# Side-chain swaps in a nanobody against nucleoid-associated protein AMK73_02170

A phenylalanine ends the target chain, just beyond a helix rich in glutamate and lysine. Together they formed the site that a 124-residue nanobody covered on AMK73_02170, a nucleoid-associated protein from Planctomycetota. All structures and binding outcomes described here were computed, and none was measured.

Target sequence: MRGFPGMEDLGGLLKTAQKQMKEMQRRMHEVEDELRERAVEGSAGGGMVKVVFNGLQEPLDVKIDPAVLQEEGPEFLQEMILAALRQGLKKSQELAEAERSKVTGKLGLPGLEGLF

Starting nanobody: QVQLVESGGGLVQTGDSLRLSCAASGRTSDIYKMGWFRQAPGKERELVAAIYVSTGISYYADFAKGRFTISRDNAKNMLYLRMSSLKPEDTAVYYCAARVEYREGGILISEIYWGQGTQVTVSS

The predicted pose of the binder on its target:
């Protein structure tokens, strides 16, 4: 590990690092734009309640089968809504993590297993 | 504790397909994500593919996209990697990994467990 790069070599390394950081930022913005346009669905009660999120954890839609309103009290519907929300949010969070991990995984950092 | 045991490696020819298996045992209920990594001689261990246990969402390294498929059998706690169109560059030891996450006292505990690895050798 002897020998240090010259001043020109050190400047080149810094320029390369800056370029990689800018490229990562650009790709991350692209991922976020794509995530906003992606949709995932949480559901409960065999599909009687469905909620839709995009990849940025923003709710987009809720659908409730009218049959659940006629035969069940409000507590049952509340439980199904909460379950559907939890499922949809988890899917959205994991989708976002997966897509962002593709970008951060290209950084070449030693020991990337710890980011798994 | 989680134990991971890989199998299915071996010597194959360029263009062949191979399926790796990983059996998970122990405290498997807290497994959040599973994945395959590989390490070629003289290189750092790198991600191949990963899959989330609850949702089945998966993602792949660029070199694996279109050629490899990760999947999981939840009932059997088995993780698979189907590799097709194998190339000599795919020669490596393949490791199964599991990330376990749970909360204790409101604090997220996250740990990663590794298998012993299975050798895949692709000849020209």
């Amino acid at each position: 590990m002897r020998g240090f790069p010259g001043m020109e070599d050190l400047g080149g390394l810094l320029k390369t690092a800056q370029k990689q950081m800018k490229e990562m930022q650009r790709r991350m913005h692209e991922v976020e734009d794509e995530l906003r346009e992606r949709a995932v669905e949480g559901s409960a009660g065999g599909g009687m309640v469905k909620v839709v999120f995009n990849g940025l954890q923003e709710p987009l839609d809720v659908k409730i089968d009218p049959a659940v309103l006629q035969e069940e009290g409000p507590e049952f519907l509340q439980e199904m809504i909460l379950a559907a929300l939890r499922q949809g949010l988890k899917k959205s969070q994991e989708l976002a993590e997966a897509e962002r991990s593709k970008v951060t995984g290209k950084l070449g950092l030693p020991g990337l297993e710890g980011l798994f | 504790q989680v134990q991971l045991v890989e199998s299915g490696g071996g010597l194959v020819q360029t263009g062949d397909s191979l399926r790796l298996s990983c059996a998970a045992s122990g405290r498997t209920s807290d497994i959040y994500k599973m994945g395959w990594f590989r390490q070629a001689p003289g290189k750092e261990r790198e991600l191949v593919a990963a899959i989330y246990v609850s949702t089945g969402i998966s993602y792949y390294a660029d070199f694996a996209k279109g050629r490899f498929t990760i999947s999981r059998d939840n009932a059997k706690n088995m993780l698979y990697l189907r590799m097709s169109s194998l190339k000599p560059e795919d020669t490596a030891v393949y490791y199964c990994a599991a990330r376990v996450e749970y909360r204790e006292g409101g604090i997220l505990i996250s740990e990663i467990y590794w298998g012993q690895g299975t050798q895949v050798t692709v000849s020209s």

Numbering runs sequentially along each chain and follows no antibody scheme. Every swap was made in the nanobody, starting from the current lead, the best design up to that step.

In the starting model, target F116 was surrounded by nanobody K33, F37, L47, A50, R99 and I112, with K33 and R99 also hydrogen-bonding to its backbone. Nanobody Y32 of CDR1 and Y52, T55, I57 and Y59 of CDR2 lay along the target helix from K91 to K102.

## The CDR1 and CDR2 surface

Step 1 combined Y52->F, T55->Q and Y59->L in CDR2, and the modelled interaction got much weaker. Y52 had hydrogen-bonded to target E97, T55 had bonded to E94, and Y59 had rested on target A98, S101 and K102. The variant could not be placed reliably, so its contacts were unknown, and no single swap could be blamed.

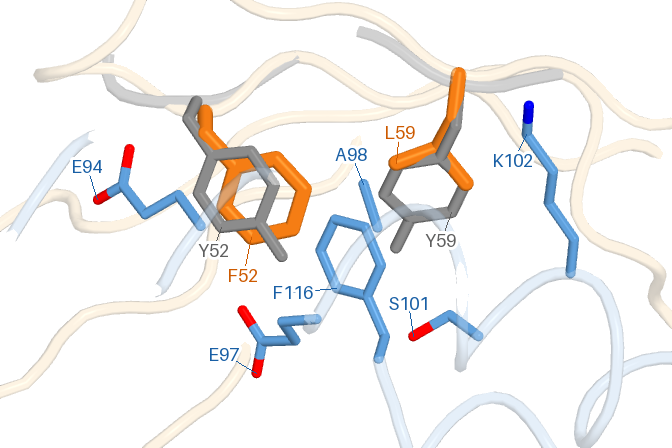
Y52->F and Y59->L overlaid on the earlier pose near target E94, E97, A98, S101 and K102, with old side chains gray, new ones orange and target residues blue. Throughout, dashed lines are the polar contacts of just the one model drawn; the text goes by what most predictions agree on, which may be fewer bonds.

In step 2, S29->D in CDR1 with S54->D in CDR2 underperformed in silico. S29 had made no lasting contact, while S54 had grazed target K90 and E94. No dependable pose emerged, although repulsion between the new D54 and target E94 was a possible cause.

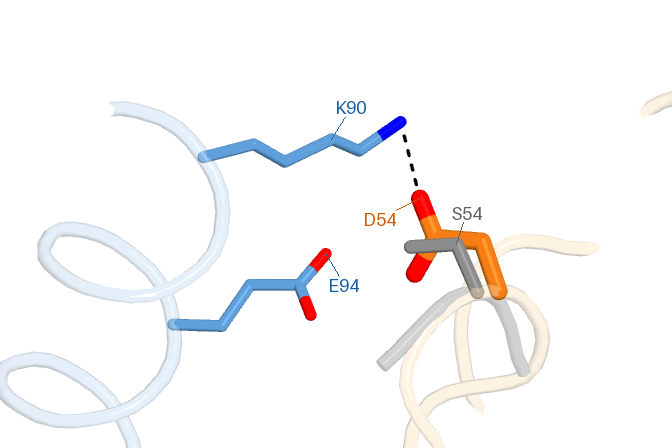
S54->D beside target K90 and E94.

Step 3, comprising K33->D, S54->T and the CDR3 swap A97->Y, was predicted to be severely damaging. Aspartate could not replace K33 as a hydrogen-bond donor to the target F116 backbone, and tyrosine added bulk where nanobody A97 had just reached that residue. Either might have mattered, but the binding mode was unresolved.

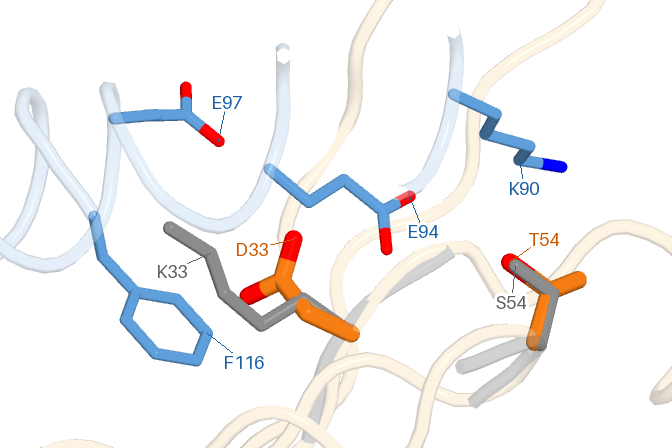
K33->D and S54->T on the earlier pose, with target K90, E94, E97 and F116.

The calculation disfavored step 4, which made Y32->F, G35->R and A97->V. The first swap removed the hydroxyl that had bonded to target E97, and the others enlarged small residues bordering F116. Crowding was plausible, though there was no trustworthy model in which to check it.

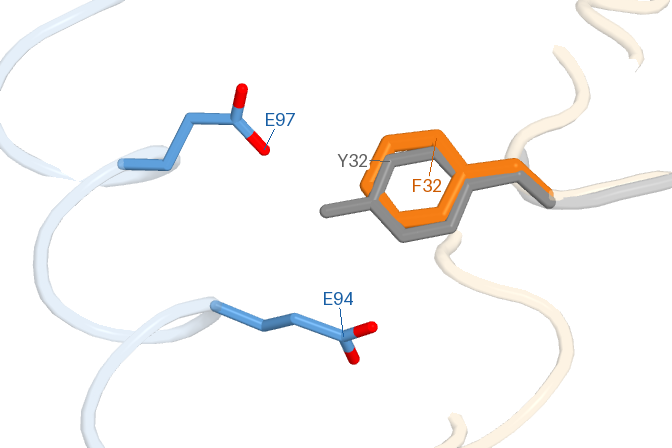
Y32->F on the earlier pose, next to target E94 and E97.

With Y32->H and T55->S in step 5, the modelled interaction got stronger. H32 still leaned on target E94 but lacked tyrosine's bond to E97. S55 gave up threonine's packing against K91, kept the hydrogen bond to E94 and added a second through the backbone. Framework R45 also gained a salt bridge to target E113. The smaller side chains may have seated better against the helix, though their contributions were not separated. This variant became the current lead.

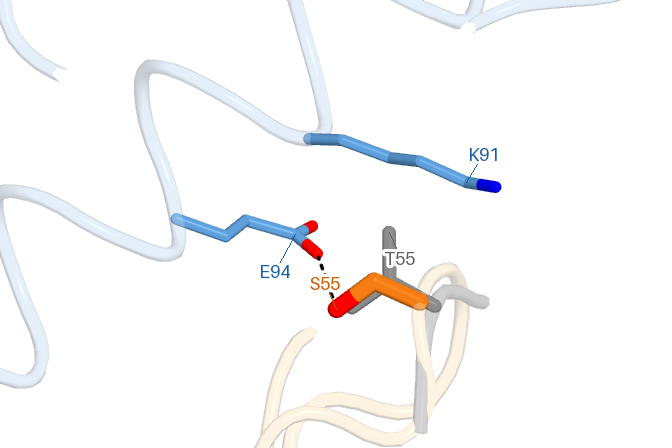
T55->S with target K91 and E94.

Step 6 paired G35->Q with Y59->K and was predicted to destabilize the complex greatly. The pose was uncertain, but glutamine may have crowded target F116, and lysine exchanged a ring lying against target K102 for a like charge.

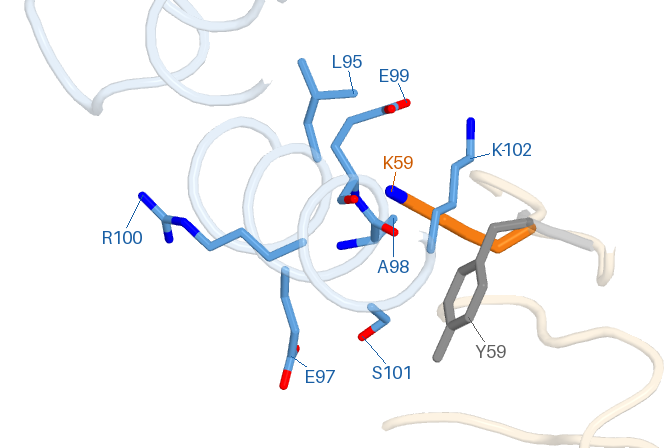
Y59->K on the earlier pose, facing target A98, S101 and K102.

G35->T and Y52->R, in step 7, underperformed by a wide margin in silico. Arginine might seem suited to target E94 and E97, but Y52 had covered both, along with target A98, using a flat ring. Loss of that ring or added bulk near F116 could have been responsible, as no credible pose was obtained.

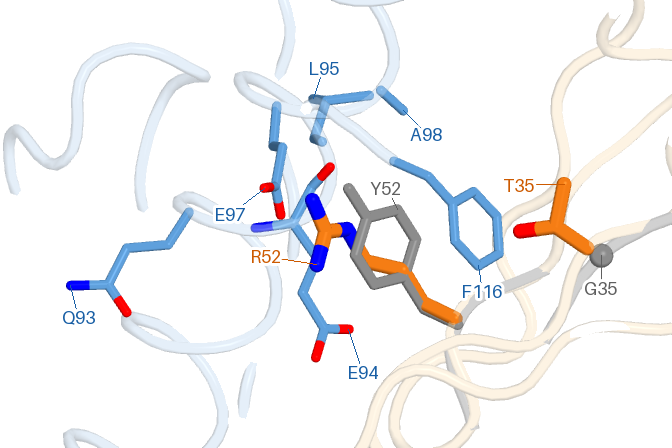
Y52->R and G35->T on the earlier pose, with target E94, E97, A98 and F116.

## The F116 pocket and the flanks of the helix

Step 8 introduced K33->R and, in CDR3, A98->R and I112->H, and the calculation strongly disfavored it. All three positions had touched target F116, nanobody A98 only lightly, and I112 had also contacted G114. The geometry was undetermined, but two bulky cations and a polar ring probably made poor surroundings for a phenyl group.

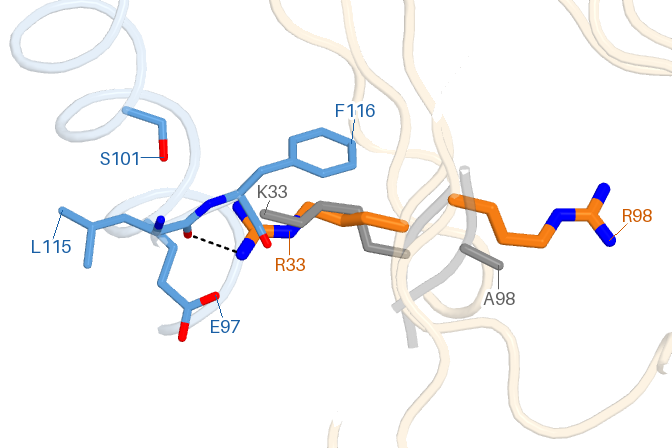
K33->R and A98->R near target E97, S101, L115 and F116.

The single CDR2 swap S58->T of step 9 weakened the modelled interaction. Neither serine nor threonine contacted the target consistently, yet framework L47 lost its packing against target F116. This suggested an indirect effect of the branched side chain, by a route the contacts did not reveal.

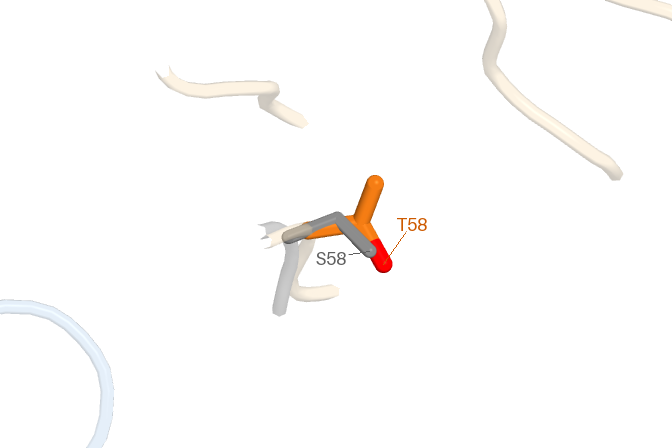
S58->T, with no target residue near enough to be drawn.

In step 10, H32->D was predicted to be advantageous. Histidine had lain against target E94, whereas aspartate made no persistent contact. Nanobody R99 gained a salt bridge to target E97, while K33 lost its bond to the F116 backbone, R99 its bond to the G114 backbone and R45 its packing on E113. The new ion pair may have outweighed these losses, but the contacts explained the gain only in part. D32 was carried forward.

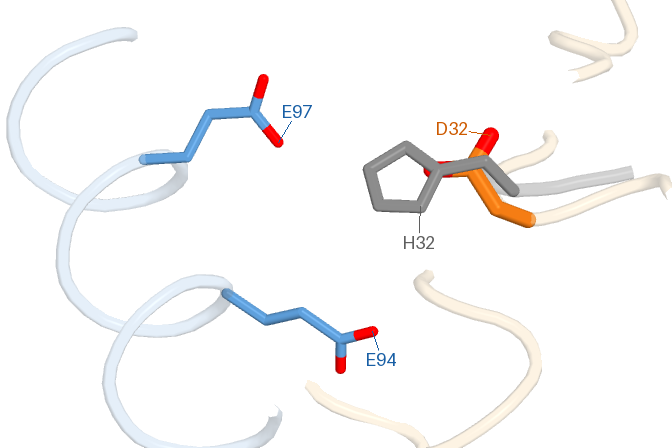
H32->D near target E94 and E97.

Step 11, with D32->H, Y52->F and V53->P, outperformed the current lead in silico and replaced it. The restored histidine now hydrogen-bonded to target E97. F52 could not form tyrosine's bond to E97 but retained the packing on target E94, E97 and A98, so the hydroxyl appeared dispensable here. Like valine before it, P53 stayed clear of the target, and it may have stiffened CDR2. Framework E44 gained contact with target P110. The benefit could be assigned only to the combination.

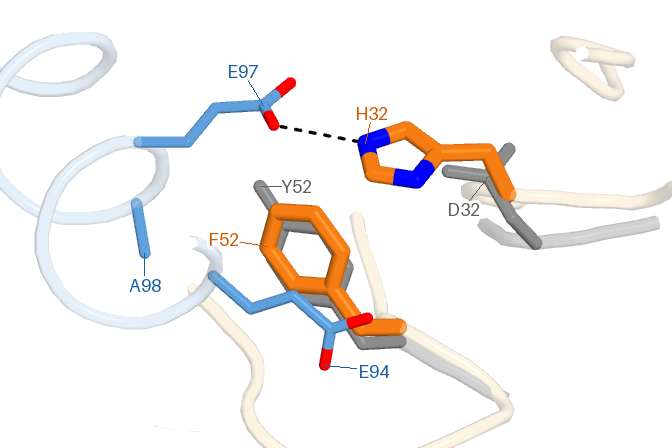
Y52->F and D32->H against target E94, E97 and A98.

S54->V together with R99->I, in step 12, was predicted to be highly damaging. Serine had packed only on target K90, while valine also reached K91 and E94 and made a backbone hydrogen bond to the latter. Isoleucine touched target L109 and F116 but lacked arginine's bonds to the G114 and F116 backbone. The nanobody shifted, with H32 and S55 gaining helix contacts while F37 left target E113, E44 left P110 and I57 left E94. The added contacts apparently did not compensate for a looser hold on the target's tail.

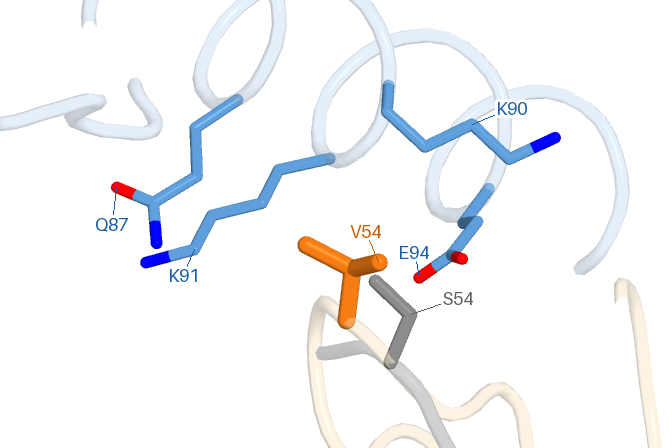
S54->V among target Q87, K90, K91 and E94.

Step 13 made K33->W, I57->W and R99->W, and the modelled interaction became far weaker. In the current lead, K33 formed a salt bridge with target E97, both K33 and R99 bonded to the F116 backbone, and I57 lay on E94 and L95. The variant had no reliable placement, but it lacked both positive charges and its three large rings were probably difficult to accommodate.

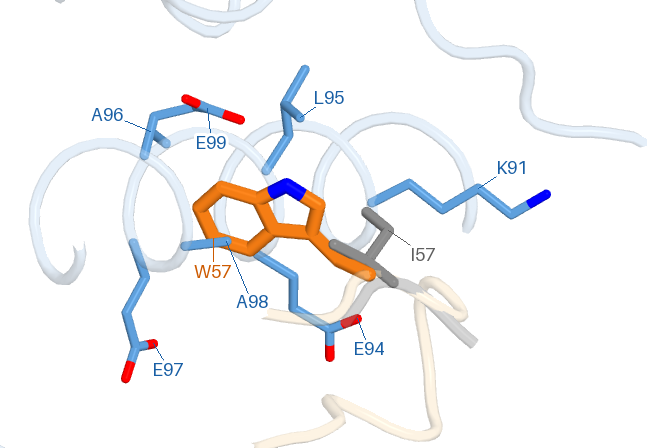
I57->W on the earlier pose, beside target K91, E94, L95 and A98.

## CDR2 and its CDR1 neighbors

F52->P alone, in step 14, was heavily disfavored by the calculation. Phenylalanine had spanned target E94, E97 and A98. Although no convincing pose was found, proline was presumably too short to cover that surface and may have distorted the loop next to P53.

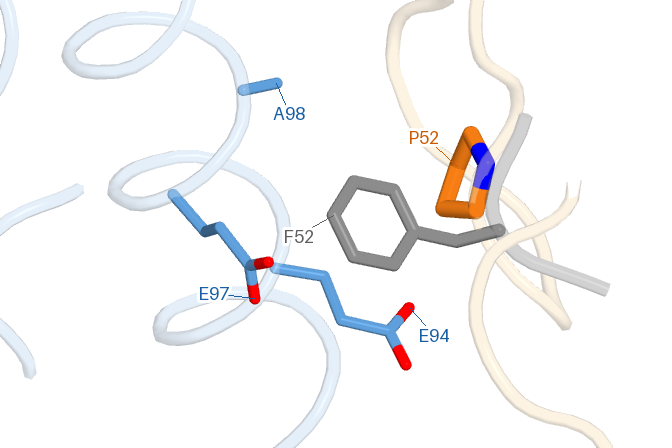
F52->P on the earlier pose, opposite target E94, E97 and A98.

Step 15 joined G35->D to S54->I and was predicted to destabilize the complex severely. It put a charge at the edge of target F116 and a branched hydrocarbon where serine had met K90. The new contacts could not be established, but every substitution of G35 had now accompanied a loss, always alongside other swaps.

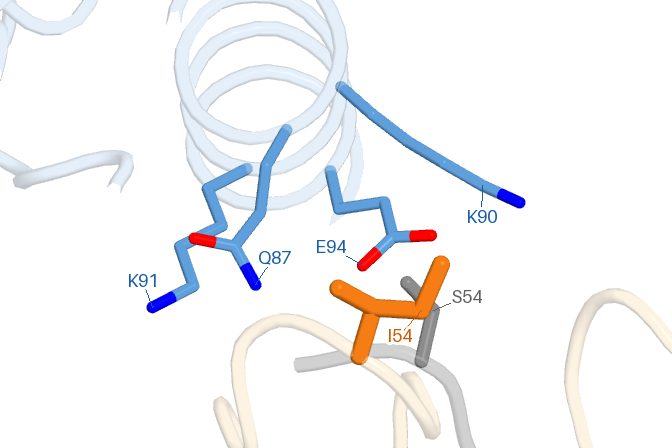
S54->I on the earlier pose, near target Q87, K90, K91 and E94.

The step 16 set of H32->T, K33->Y and Y59->A greatly underperformed in silico. It replaced two residues that had bonded to target E97, one of which also held the F116 backbone, and removed the ring covering target A98, S101 and K102. The complex was too uncertain to apportion the loss.

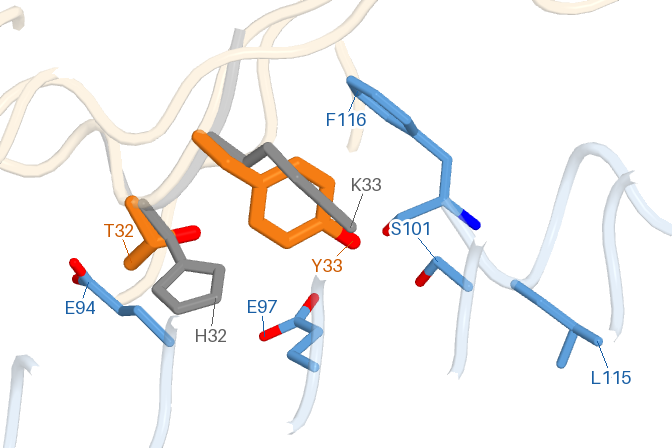
K33->Y and H32->T on the earlier pose, with target E94, E97 and F116.

In step 17, F52->H made the modelled interaction much weaker. Histidine kept an aromatic ring at the position facing target E94, E97 and A98, but a smaller and more polar one. No pose was well supported, yet this isolated swap suggested that the patch needed a broad nonpolar face despite its flanking acids.

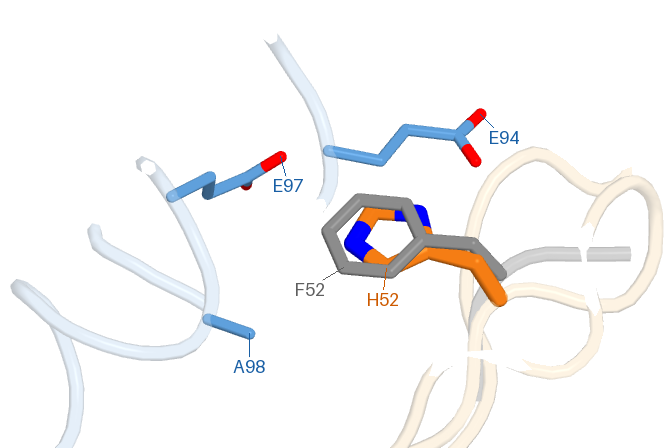
F52->H with target E94, E97 and A98.

Step 18, S55->D with Y59->F, was predicted to be very damaging. Serine had hydrogen-bonded to target E94, which aspartate would be expected to repel. Phenylalanine preserved the ring that had faced target A98, S101 and K102 but dropped its hydroxyl. Repulsion seemed the likelier cause, although the pose was unresolved and the swaps were not tested apart.

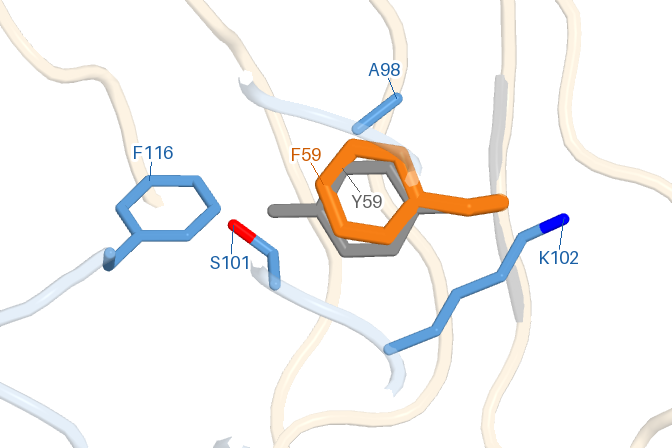
Y59->F on the earlier pose, near target A98, S101 and K102.

## The complete interface

The best design overall came from step 11 and carried Y32->H, Y52->F, V53->P and T55->S relative to the start. It far outperformed the starting nanobody in silico, with moderate confidence in its predicted interface.

Final nanobody: QVQLVESGGGLVQTGDSLRLSCAASGRTSDIHKMGWFRQAPGKERELVAAIFPSSGISYYADFAKGRFTISRDNAKNMLYLRMSSLKPEDTAVYYCAARVEYREGGILISEIYWGQGTQVTVSS

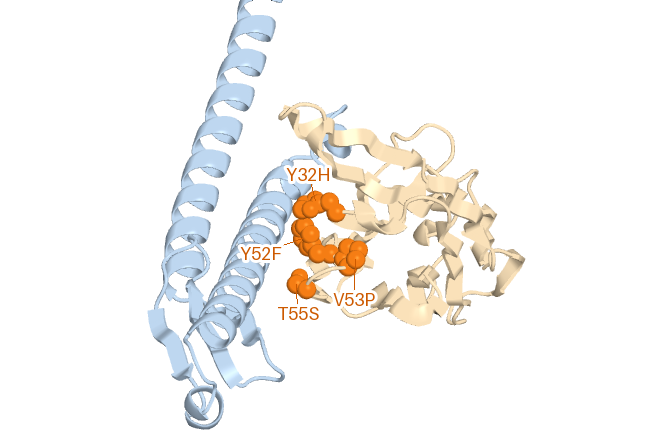
The whole final complex, with the target pale blue, the nanobody pale orange and side chains that differ from the start shown as orange spheres.

Around target F116, the predictions favored a nonpolar lining of nanobody F37, L47, A50 and I112, with K33 and R99 donating hydrogen bonds to the tail's backbone and K33 also pairing with target E97. Variants that replaced either basic residue, or enlarged nanobody G35, A97 or A98, all fared worse, though always with several swaps at once.

Along the target helix, the predictions favored phenylalanine or tyrosine at nanobody position 52, where proline and histidine each caused a large loss. They also favored a small hydroxyl at 55 for target E94, serine at 54 and 58, and keeping I57 and Y59 over the stretch from E94 to K102. Position 32 was more permissive, accepting aspartate as well as the histidine that finally bonded to target E97. The changes to avoid, as far as these calculations indicated, were bulk or new charge crowding F116, acids at nanobody 54 or 55 beside target E94, and loss of the rings that covered the helix.